# Substitutions in a minibinder against a Gordonia Xre family protein

The target was a putative Xre family DNA binding protein from Gordonia.

Target sequence: MIDYDTREAAFRAEMTADERAESDARTKNIELQGHLAQVTYDARTRAGLTLADLAERIGEPVDFVEDIEDSGVTPTIELLDRIARACGERLTFTFTAA

Starting binder sequence: SGELEANVKHMRKLLPKIGDQLEKLLKKVENKEAVTKEEVDKVLDDFEEEKKKAKDPKKMLDIAILFYYILGQMQKEAGLPGFSNQ

Structure prediction before any mutation:
């Protein structure tokens, strides 16, 4: 059996320089999408809304809201603002030291 | 975490078999149950088989990035057999 470290290293070693740059950028997007998915889920559940309730309030299909919460898309700032207001909250954000 | 669960659900949409295996591991992590090396090796082997079947290399690259990211998250949260220390 080949362990995770060996497989992950082989995956990275087979990449071209362009693919490696794409991989690094995609990883940062995964981190952002996951965070926004969690923020959306938390706001919706605090407000007691179903996926259908939130979708109706923000004027989007239920599948689209599900994609946000399943880390499948990166919502715009405008959409996050609509989500927050639909949940009875305000959108705020800050930058913190890495 | 919520982020980890969301990523596993995303994987289930992309590769249902792999996503189902990851969901079973996630439930063990959430329940503080031990994940065995055999379970981890199984999903790694099955993912390699999915890569061999892939007809769209660019799409499969994106999927592989997510796959390894999910396993890395599980390692960070609970530790998994076969991972080295970060």

All structures and binding changes were computed, and none was confirmed by measurement.

## 1. Positions 2 and 69

This variant changed the binder's G to P at position 2 and Y to L at position 69. G2 grazed target Q38, while Y69, in helix 4, lay against target T27, I30 and E31. The pair was predicted to hurt binding severely and was dropped. No reliable complex emerged. Loss of the aromatic ring was a plausible cause, although proline may also have disturbed helix 1.

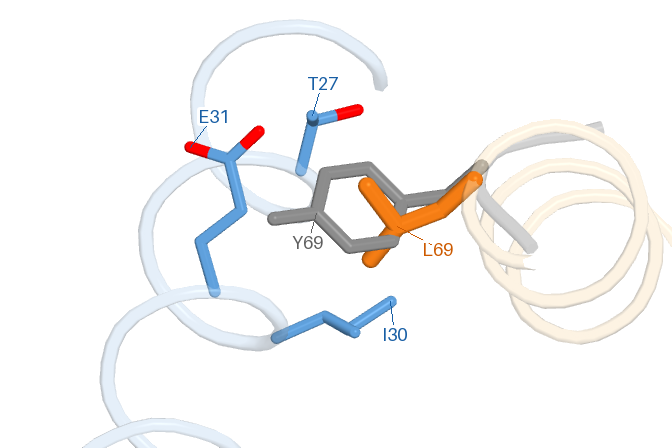
Y to L at position 69, with the old side chain gray, the new one orange, and target T27, I30 and E31 blue. Dashes in these pictures mark polar contacts in a single prediction; the discussion ignores those that don't recur across predictions.

## 2. Position 62

D to E at position 62 lengthened a helix 4 residue that just reached target R26. Predicted binding was essentially unchanged, and the starting design remained the running best. The glutamate sat near target E22, where like charges may have offset any benefit of its longer reach.

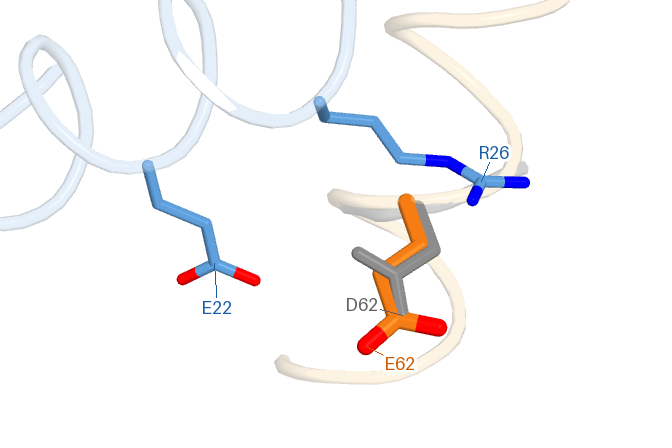
D to E at position 62, with target E22 and R26.

## 3. Position 68

Y to L at position 68 removed a helix 4 ring nestled among target Y4, R7, E8 and F11. The tyrosine also shared a backbone hydrogen bond with target Y4. With leucine, predicted affinity fell sharply, and the variant was rejected. The binder could not be placed reliably, suggesting that leucine filled this site less well than a broad ring.

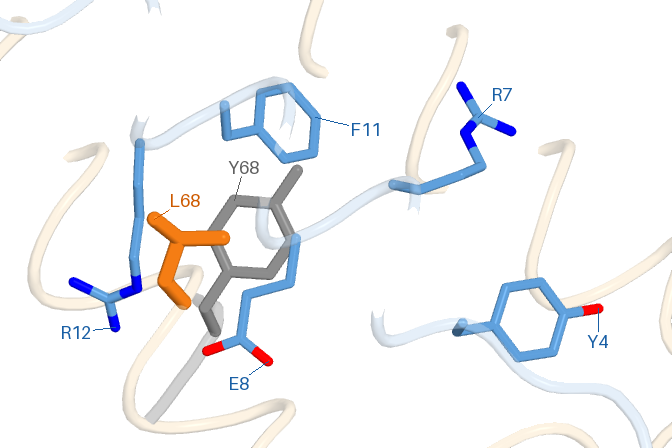
Y to L at position 68, with target Y4, R7, E8 and F11.

## 4. Position 65

I to V at position 65 shortened a helix 4 side chain touching target F11, S23 and R26. The result was an equally good binder in the prediction and was not adopted. Valine kept those neighbors and added target T27, so isoleucine's extra carbon appeared dispensable.

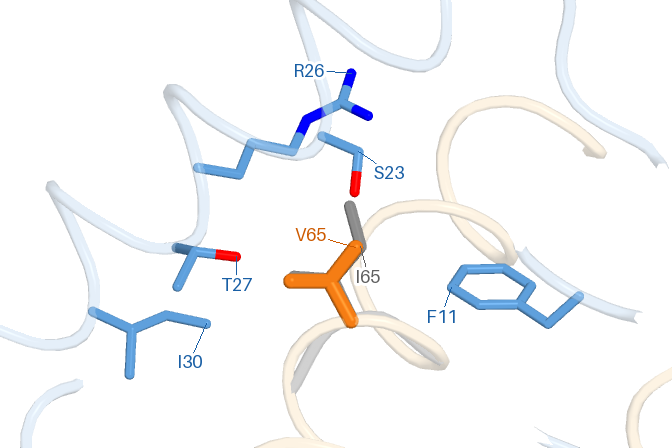
I to V at position 65, with target F11, S23, R26 and T27.

## 5. Positions 61 and 69

L to W at position 61 accompanied Y to T at position 69, both in helix 4. L61 had contacted target F11 and E19, and Y69 target T27, I30 and E31. The substitutions greatly hurt modelled binding and were discarded. No dependable binding mode was found. Tryptophan may have crowded its site, but the resemblance to variant 1 pointed toward the missing tyrosine.

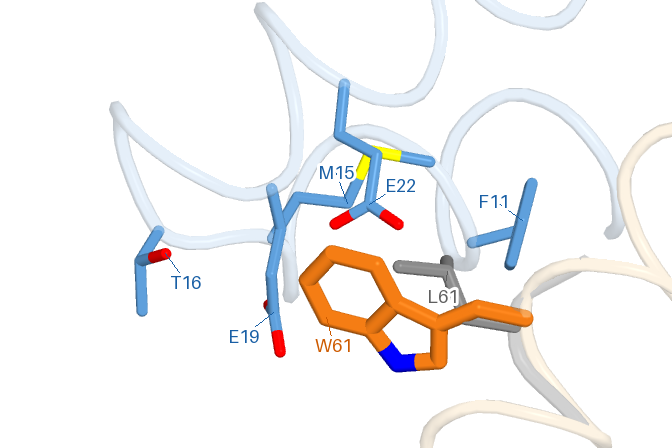
L to W at position 61, laid onto the earlier design's pose, with target F11, M15 and E19.

## 6. Position 65

I to T at position 65 placed a hydroxyl where isoleucine had met target F11, S23 and R26. It strengthened predicted binding, and this variant became the running best. Threonine left target F11 but stayed against S23 and R26, hydrogen bonding to S23, and binder L61 gained contact with target E22. Because the similarly sized valine had been neutral, pairing the hydroxyl with the serine probably explained the gain.

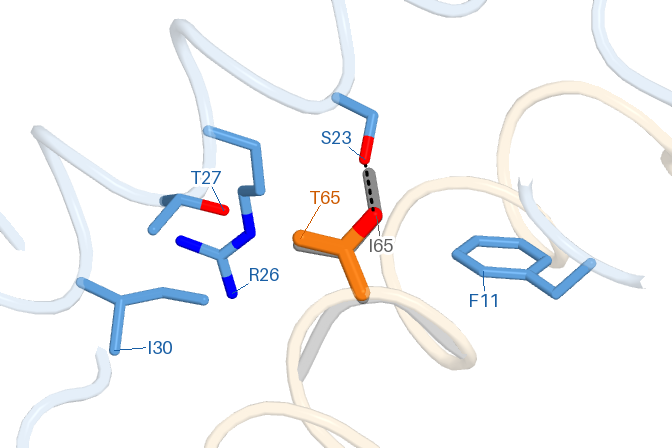
I to T at position 65, with target F11, S23 and R26.

## 7. Positions 41 and 61

This variant combined D to V at position 41 with L to R at position 61. D41, in helix 3, had touched target M1, while L61 lay against target F11, M15, E19 and E22. With both substitutions, computed affinity rose, and both were carried forward.

V41 still touched target M1, and R61 rested on target M15 and formed a salt bridge with E19. Binder K51 gained a salt bridge to target E14, and binder D62 and Y68 made backbone hydrogen bonds with target R26 and Y4, respectively. A positive charge likely suited this acidic patch, although neither substitution was tested alone.

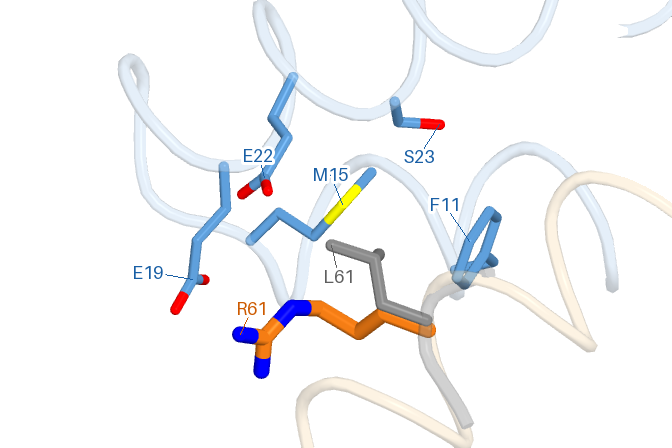
L to R at position 61, with target F11, M15, E19 and E22.

## 8. Positions 7 and 68

N to H at position 7 came with Y to F at position 68. N7, in helix 1, had hydrogen bonded to target S71, and Y68 sat among target Y4, R7, E8 and F11. The pair left the design a stronger predicted binder and the new running best.

H7 kept the hydrogen bond and reached target I30, F68 preserved the tyrosine's contacts, and binder E48 gained a salt bridge with target R7. The tyrosine hydroxyl thus seemed unnecessary. Either histidine's added packing or phenylalanine's more hydrophobic ring could have supplied the improvement.

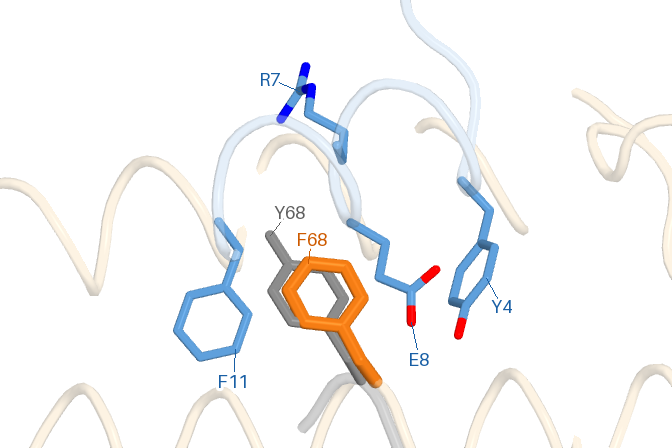
Y to F at position 68, with target Y4, R7, E8 and F11.

## 9. Positions 6 and 13

Helix 1 received A to L at position 6 and K to T at position 13. A6 had rested on target D70, and K13 had formed salt bridges with target E66, D67 and D70. The combination hurt predicted binding badly and was not kept. L6 contacted target A37 and Q38 instead, while T13 had no lasting partner. Both added bulk and lost charge pairing may have contributed.

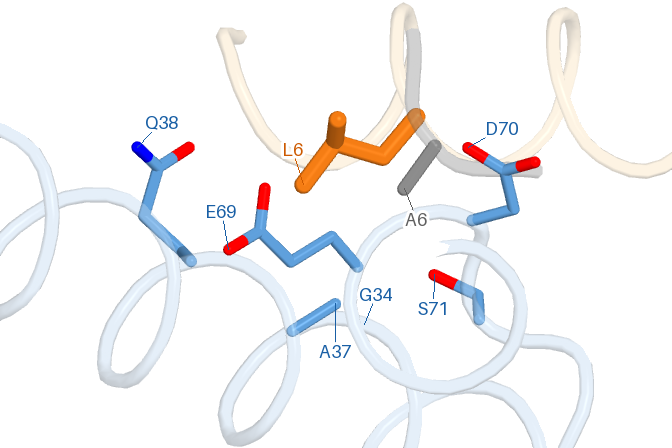
A to L at position 6, with target A37, Q38 and D70.

## 10. Positions 41 and 82

V to L at position 41 was paired with G to Q at position 82. V41 had touched target M1, and G82, in a loop, had bonded backbone to backbone with target Y4. Modelled binding was about unchanged, and the running best stood. L41 shifted to target D3, Q82 disengaged, and binder E48 and F83 lost target R7 and Y4, respectively. The lost contacts apparently mattered little.

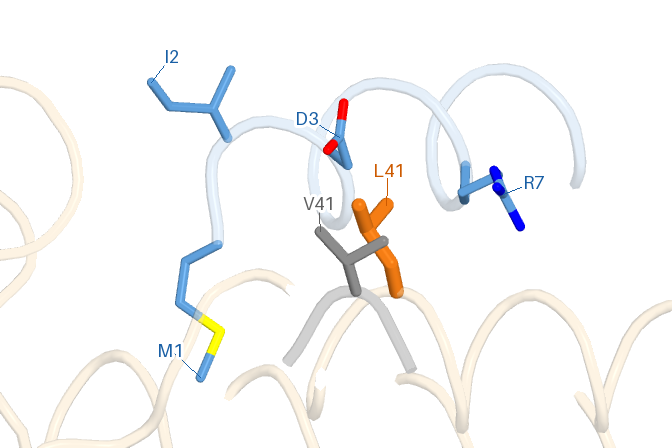
V to L at position 41, with target M1 and D3.

## 11. Position 83

F to D at position 83 replaced a loop residue that leaned on target Y4. With aspartate, expected affinity held steady, and the substitution was not retained. D83 made no persistent contact, and binder E48 again lost its salt bridge to target R7. The loop's ring therefore seemed peripheral.

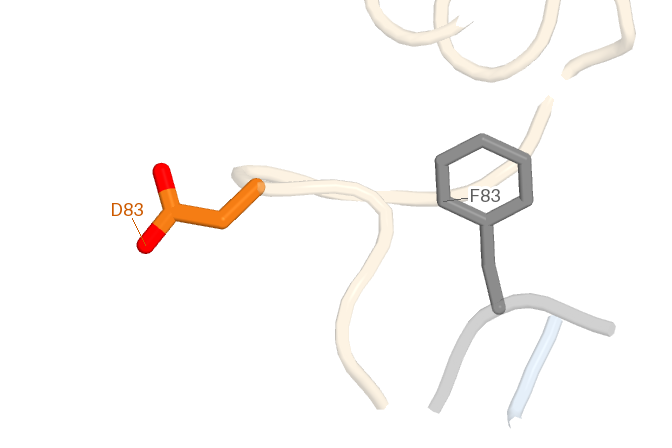
F to D at position 83, with the old binder laid onto the new pose and no target residue close enough to draw.

## 12. Position 6

A to V at position 6 enlarged the small side chain facing target D70. It left the design a weaker predicted binder, so alanine stayed. Valine touched target A37, D70 and S71, but binder K9 lost target D70 and binder H10 lost target G72. The branched residue probably shifted helix 1 from a close fit, consistent with the leucine in variant 9.

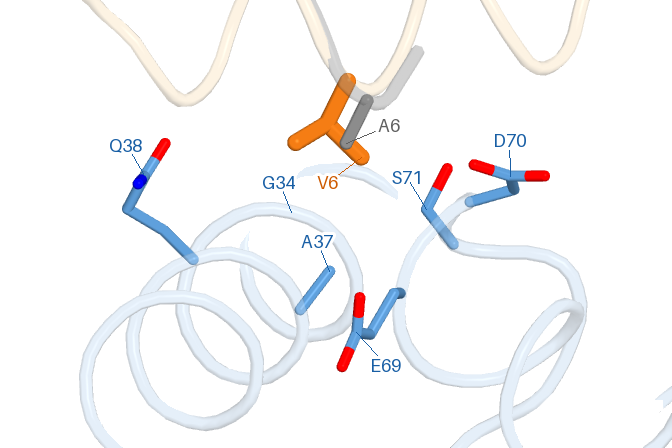
A to V at position 6, with target A37, D70 and S71.

## 13. Positions 44 and 69

L to Y at position 44 accompanied Y to S at position 69. L44, in helix 3, had contacted target D3, Y4 and R7, and Y69 had covered target T27, I30 and E31. The pair hurt computed binding and was rejected. Y44 kept target Y4 and R7, whereas S69 only brushed target T27 and I30. Serine was probably too small for that surface, though Y44 may have shared responsibility.

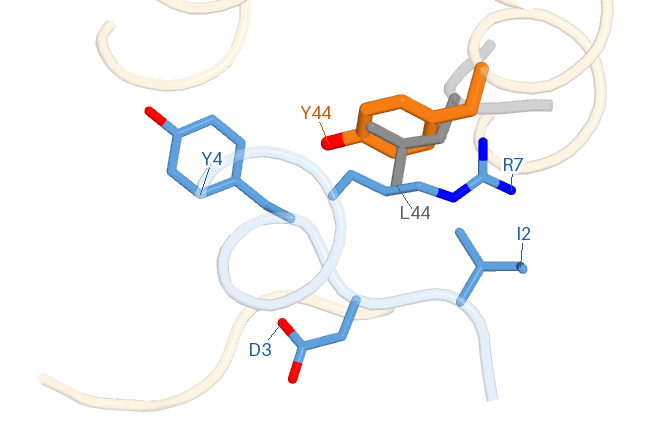
L to Y at position 44, with target D3, Y4 and R7.

## 14. Positions 10 and 15

This variant carried H to R at position 10 and L to I at position 15. H10, in helix 1, had touched target S71 and G72 and bonded to the S71 backbone, while loop residue L15 had no regular partner. Predicted binding was largely unchanged, and neither substitution was kept. R10 formed salt bridges with target D67 and D70, perhaps just compensating for the lost hydrogen bond. I15 stayed out of the interface.

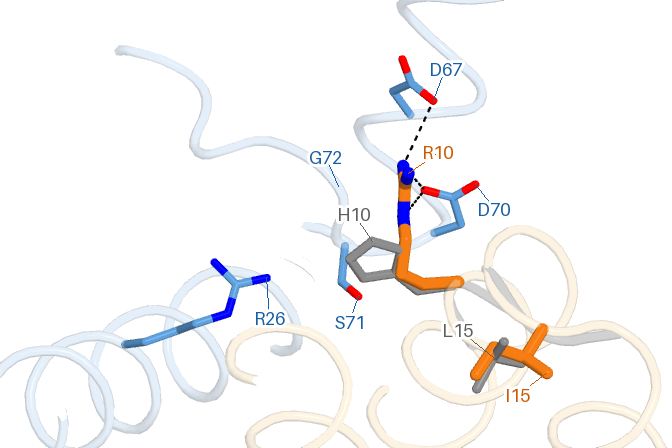
H to R at position 10 and L to I at position 15, with target D67, D70, S71 and G72.

## 15. Position 58

K to Q at position 58 neutralized a helix 4 residue that skimmed target E22. With glutamine, modelled affinity held steady, and the running best was retained. The contact remained marginal, suggesting that this charge contributed little.

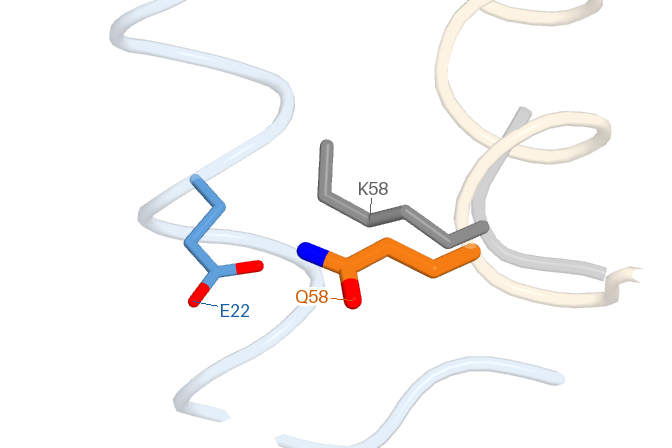
K to Q at position 58, with target E22.

## 16. Positions 13 and 68

K to R at position 13 came with F to L at position 68. K13 had paired with target E66, D67 and D70, and F68 had touched target Y4, R7, E8 and F11. The variant was a weaker binder in the prediction and was dropped. R13 preserved the salt bridges, but L68 lost target R7, and binder L44 and G82 lost target Y4. Given variant 3, leucine was the likelier cause.

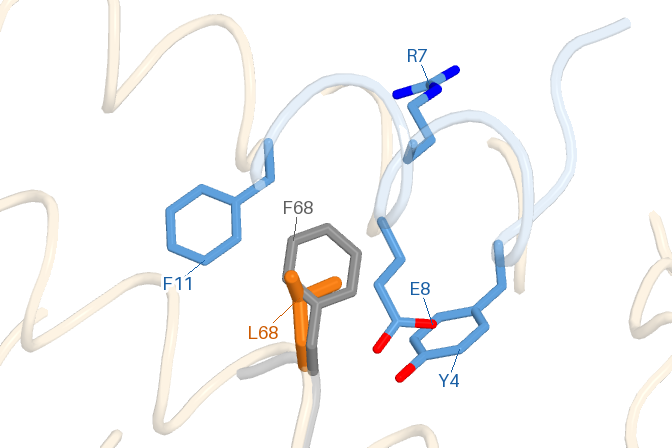
F to L at position 68, with target Y4, R7, E8 and F11.

## 17. Positions 9 and 65

K to S at position 9 was combined with T to P at position 65. K9, in helix 1, had touched target D70, and T65 had bonded to target S23 while touching R26. The pair hurt predicted binding severely and was discarded. S9 still reached target D70. P65 touched target S23 and R26 without the hydrogen bond, and binder Y69 lost target T27. Proline plausibly distorted helix 4, though its effect was not isolated.

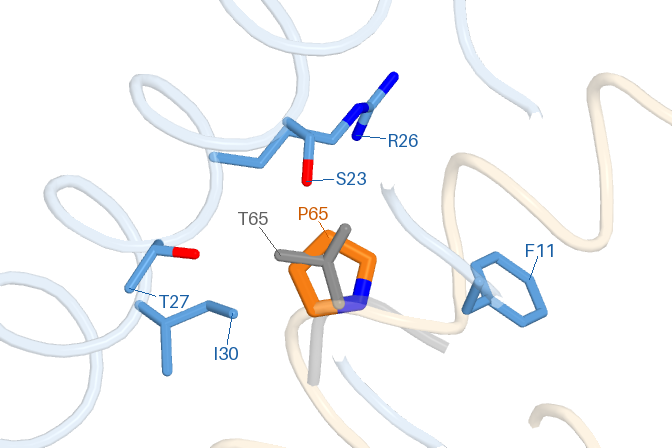
T to P at position 65, with target S23, R26 and T27.

## 18. Positions 61 and 62

Helix 4 received R to V at position 61 and D to L at position 62. R61 had touched target M15 and paired with E19, and D62 had shared a backbone hydrogen bond with target R26. The substitutions greatly weakened computed binding and were rejected. V61 merely touched target E19, and L62 lay against target E22 and R26. Both polar interactions vanished, suggesting that two hydrophobic residues poorly matched this charged surface.

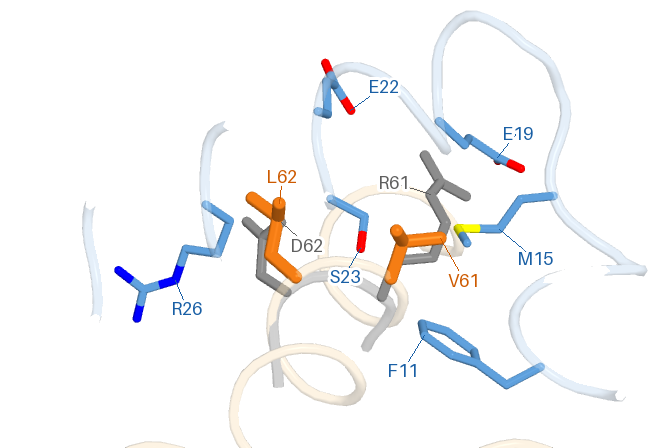
R to V at position 61 and D to L at position 62, with target M15, E19, E22 and R26.

## 19. Position 51

K to R at position 51 altered the helix 3 residue that formed a salt bridge with target E14. With arginine, predicted affinity held steady, and lysine was kept. The bridge persisted, so either positive side chain appeared adequate.

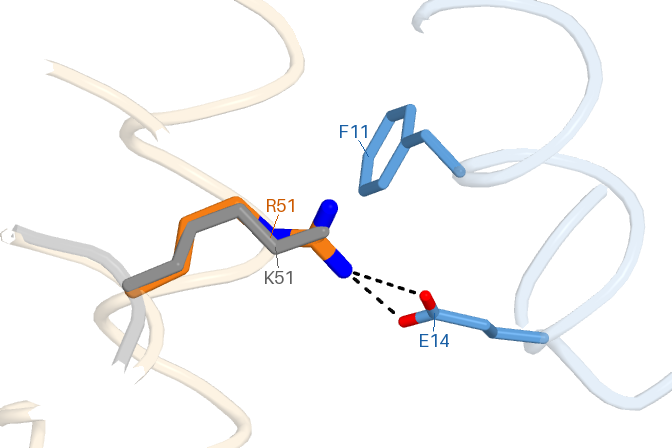
K to R at position 51, with target F11 and E14.

## The final design and the target's preferences

Variant 8 was the best overall, with far better predicted binding than the start. It carried N to H at position 7, D to V at position 41, L to R at position 61, I to T at position 65 and Y to F at position 68.

Final binder sequence: SGELEAHVKHMRKLLPKIGDQLEKLLKKVENKEAVTKEEVVKVLDDFEEEKKKAKDPKKMRDIATLFFYILGQMQKEAGLPGFSNQ

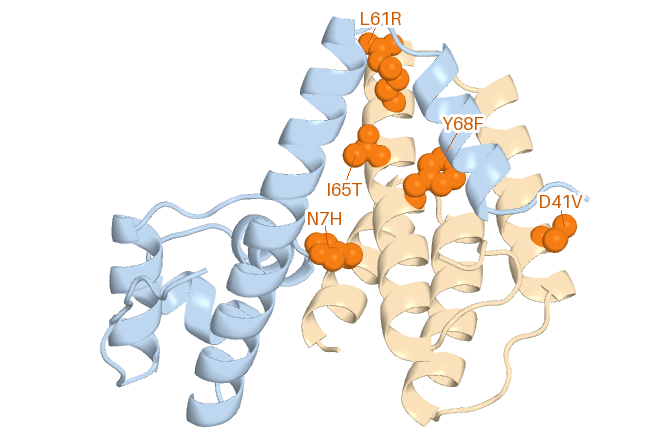
The final complex, with the target pale blue, the binder pale orange and side chains differing from the start as orange spheres.

On binder helix 4, the predictions favored an aromatic ring at position 68, against target Y4 and F11, and a small hydroxyl-bearing residue at 65, beside target S23. Paired substitutions gave less direct support for tyrosine at 69 over target I30, a positive charge at 61 near target E19, and an acidic residue at 62 beside target R26.

On helix 1, they favored alanine at 6 and probably a positive charge at 13, facing target E66, D67 and D70. Histidine at 7 suited target I30 and S71, though it was never tested alone. On helix 3, leucine at 44 covered target Y4 and R7, and either lysine or arginine at 51 matched target E14. Binder positions 10, 15, 41, 58, 82 and 83 tolerated the alternatives tried.

The predictions argued against added bulk at binder position 6 and leucine at 68 and, less certainly, against removing the ring at 69, placing proline within helix 4, or making both 61 and 62 hydrophobic.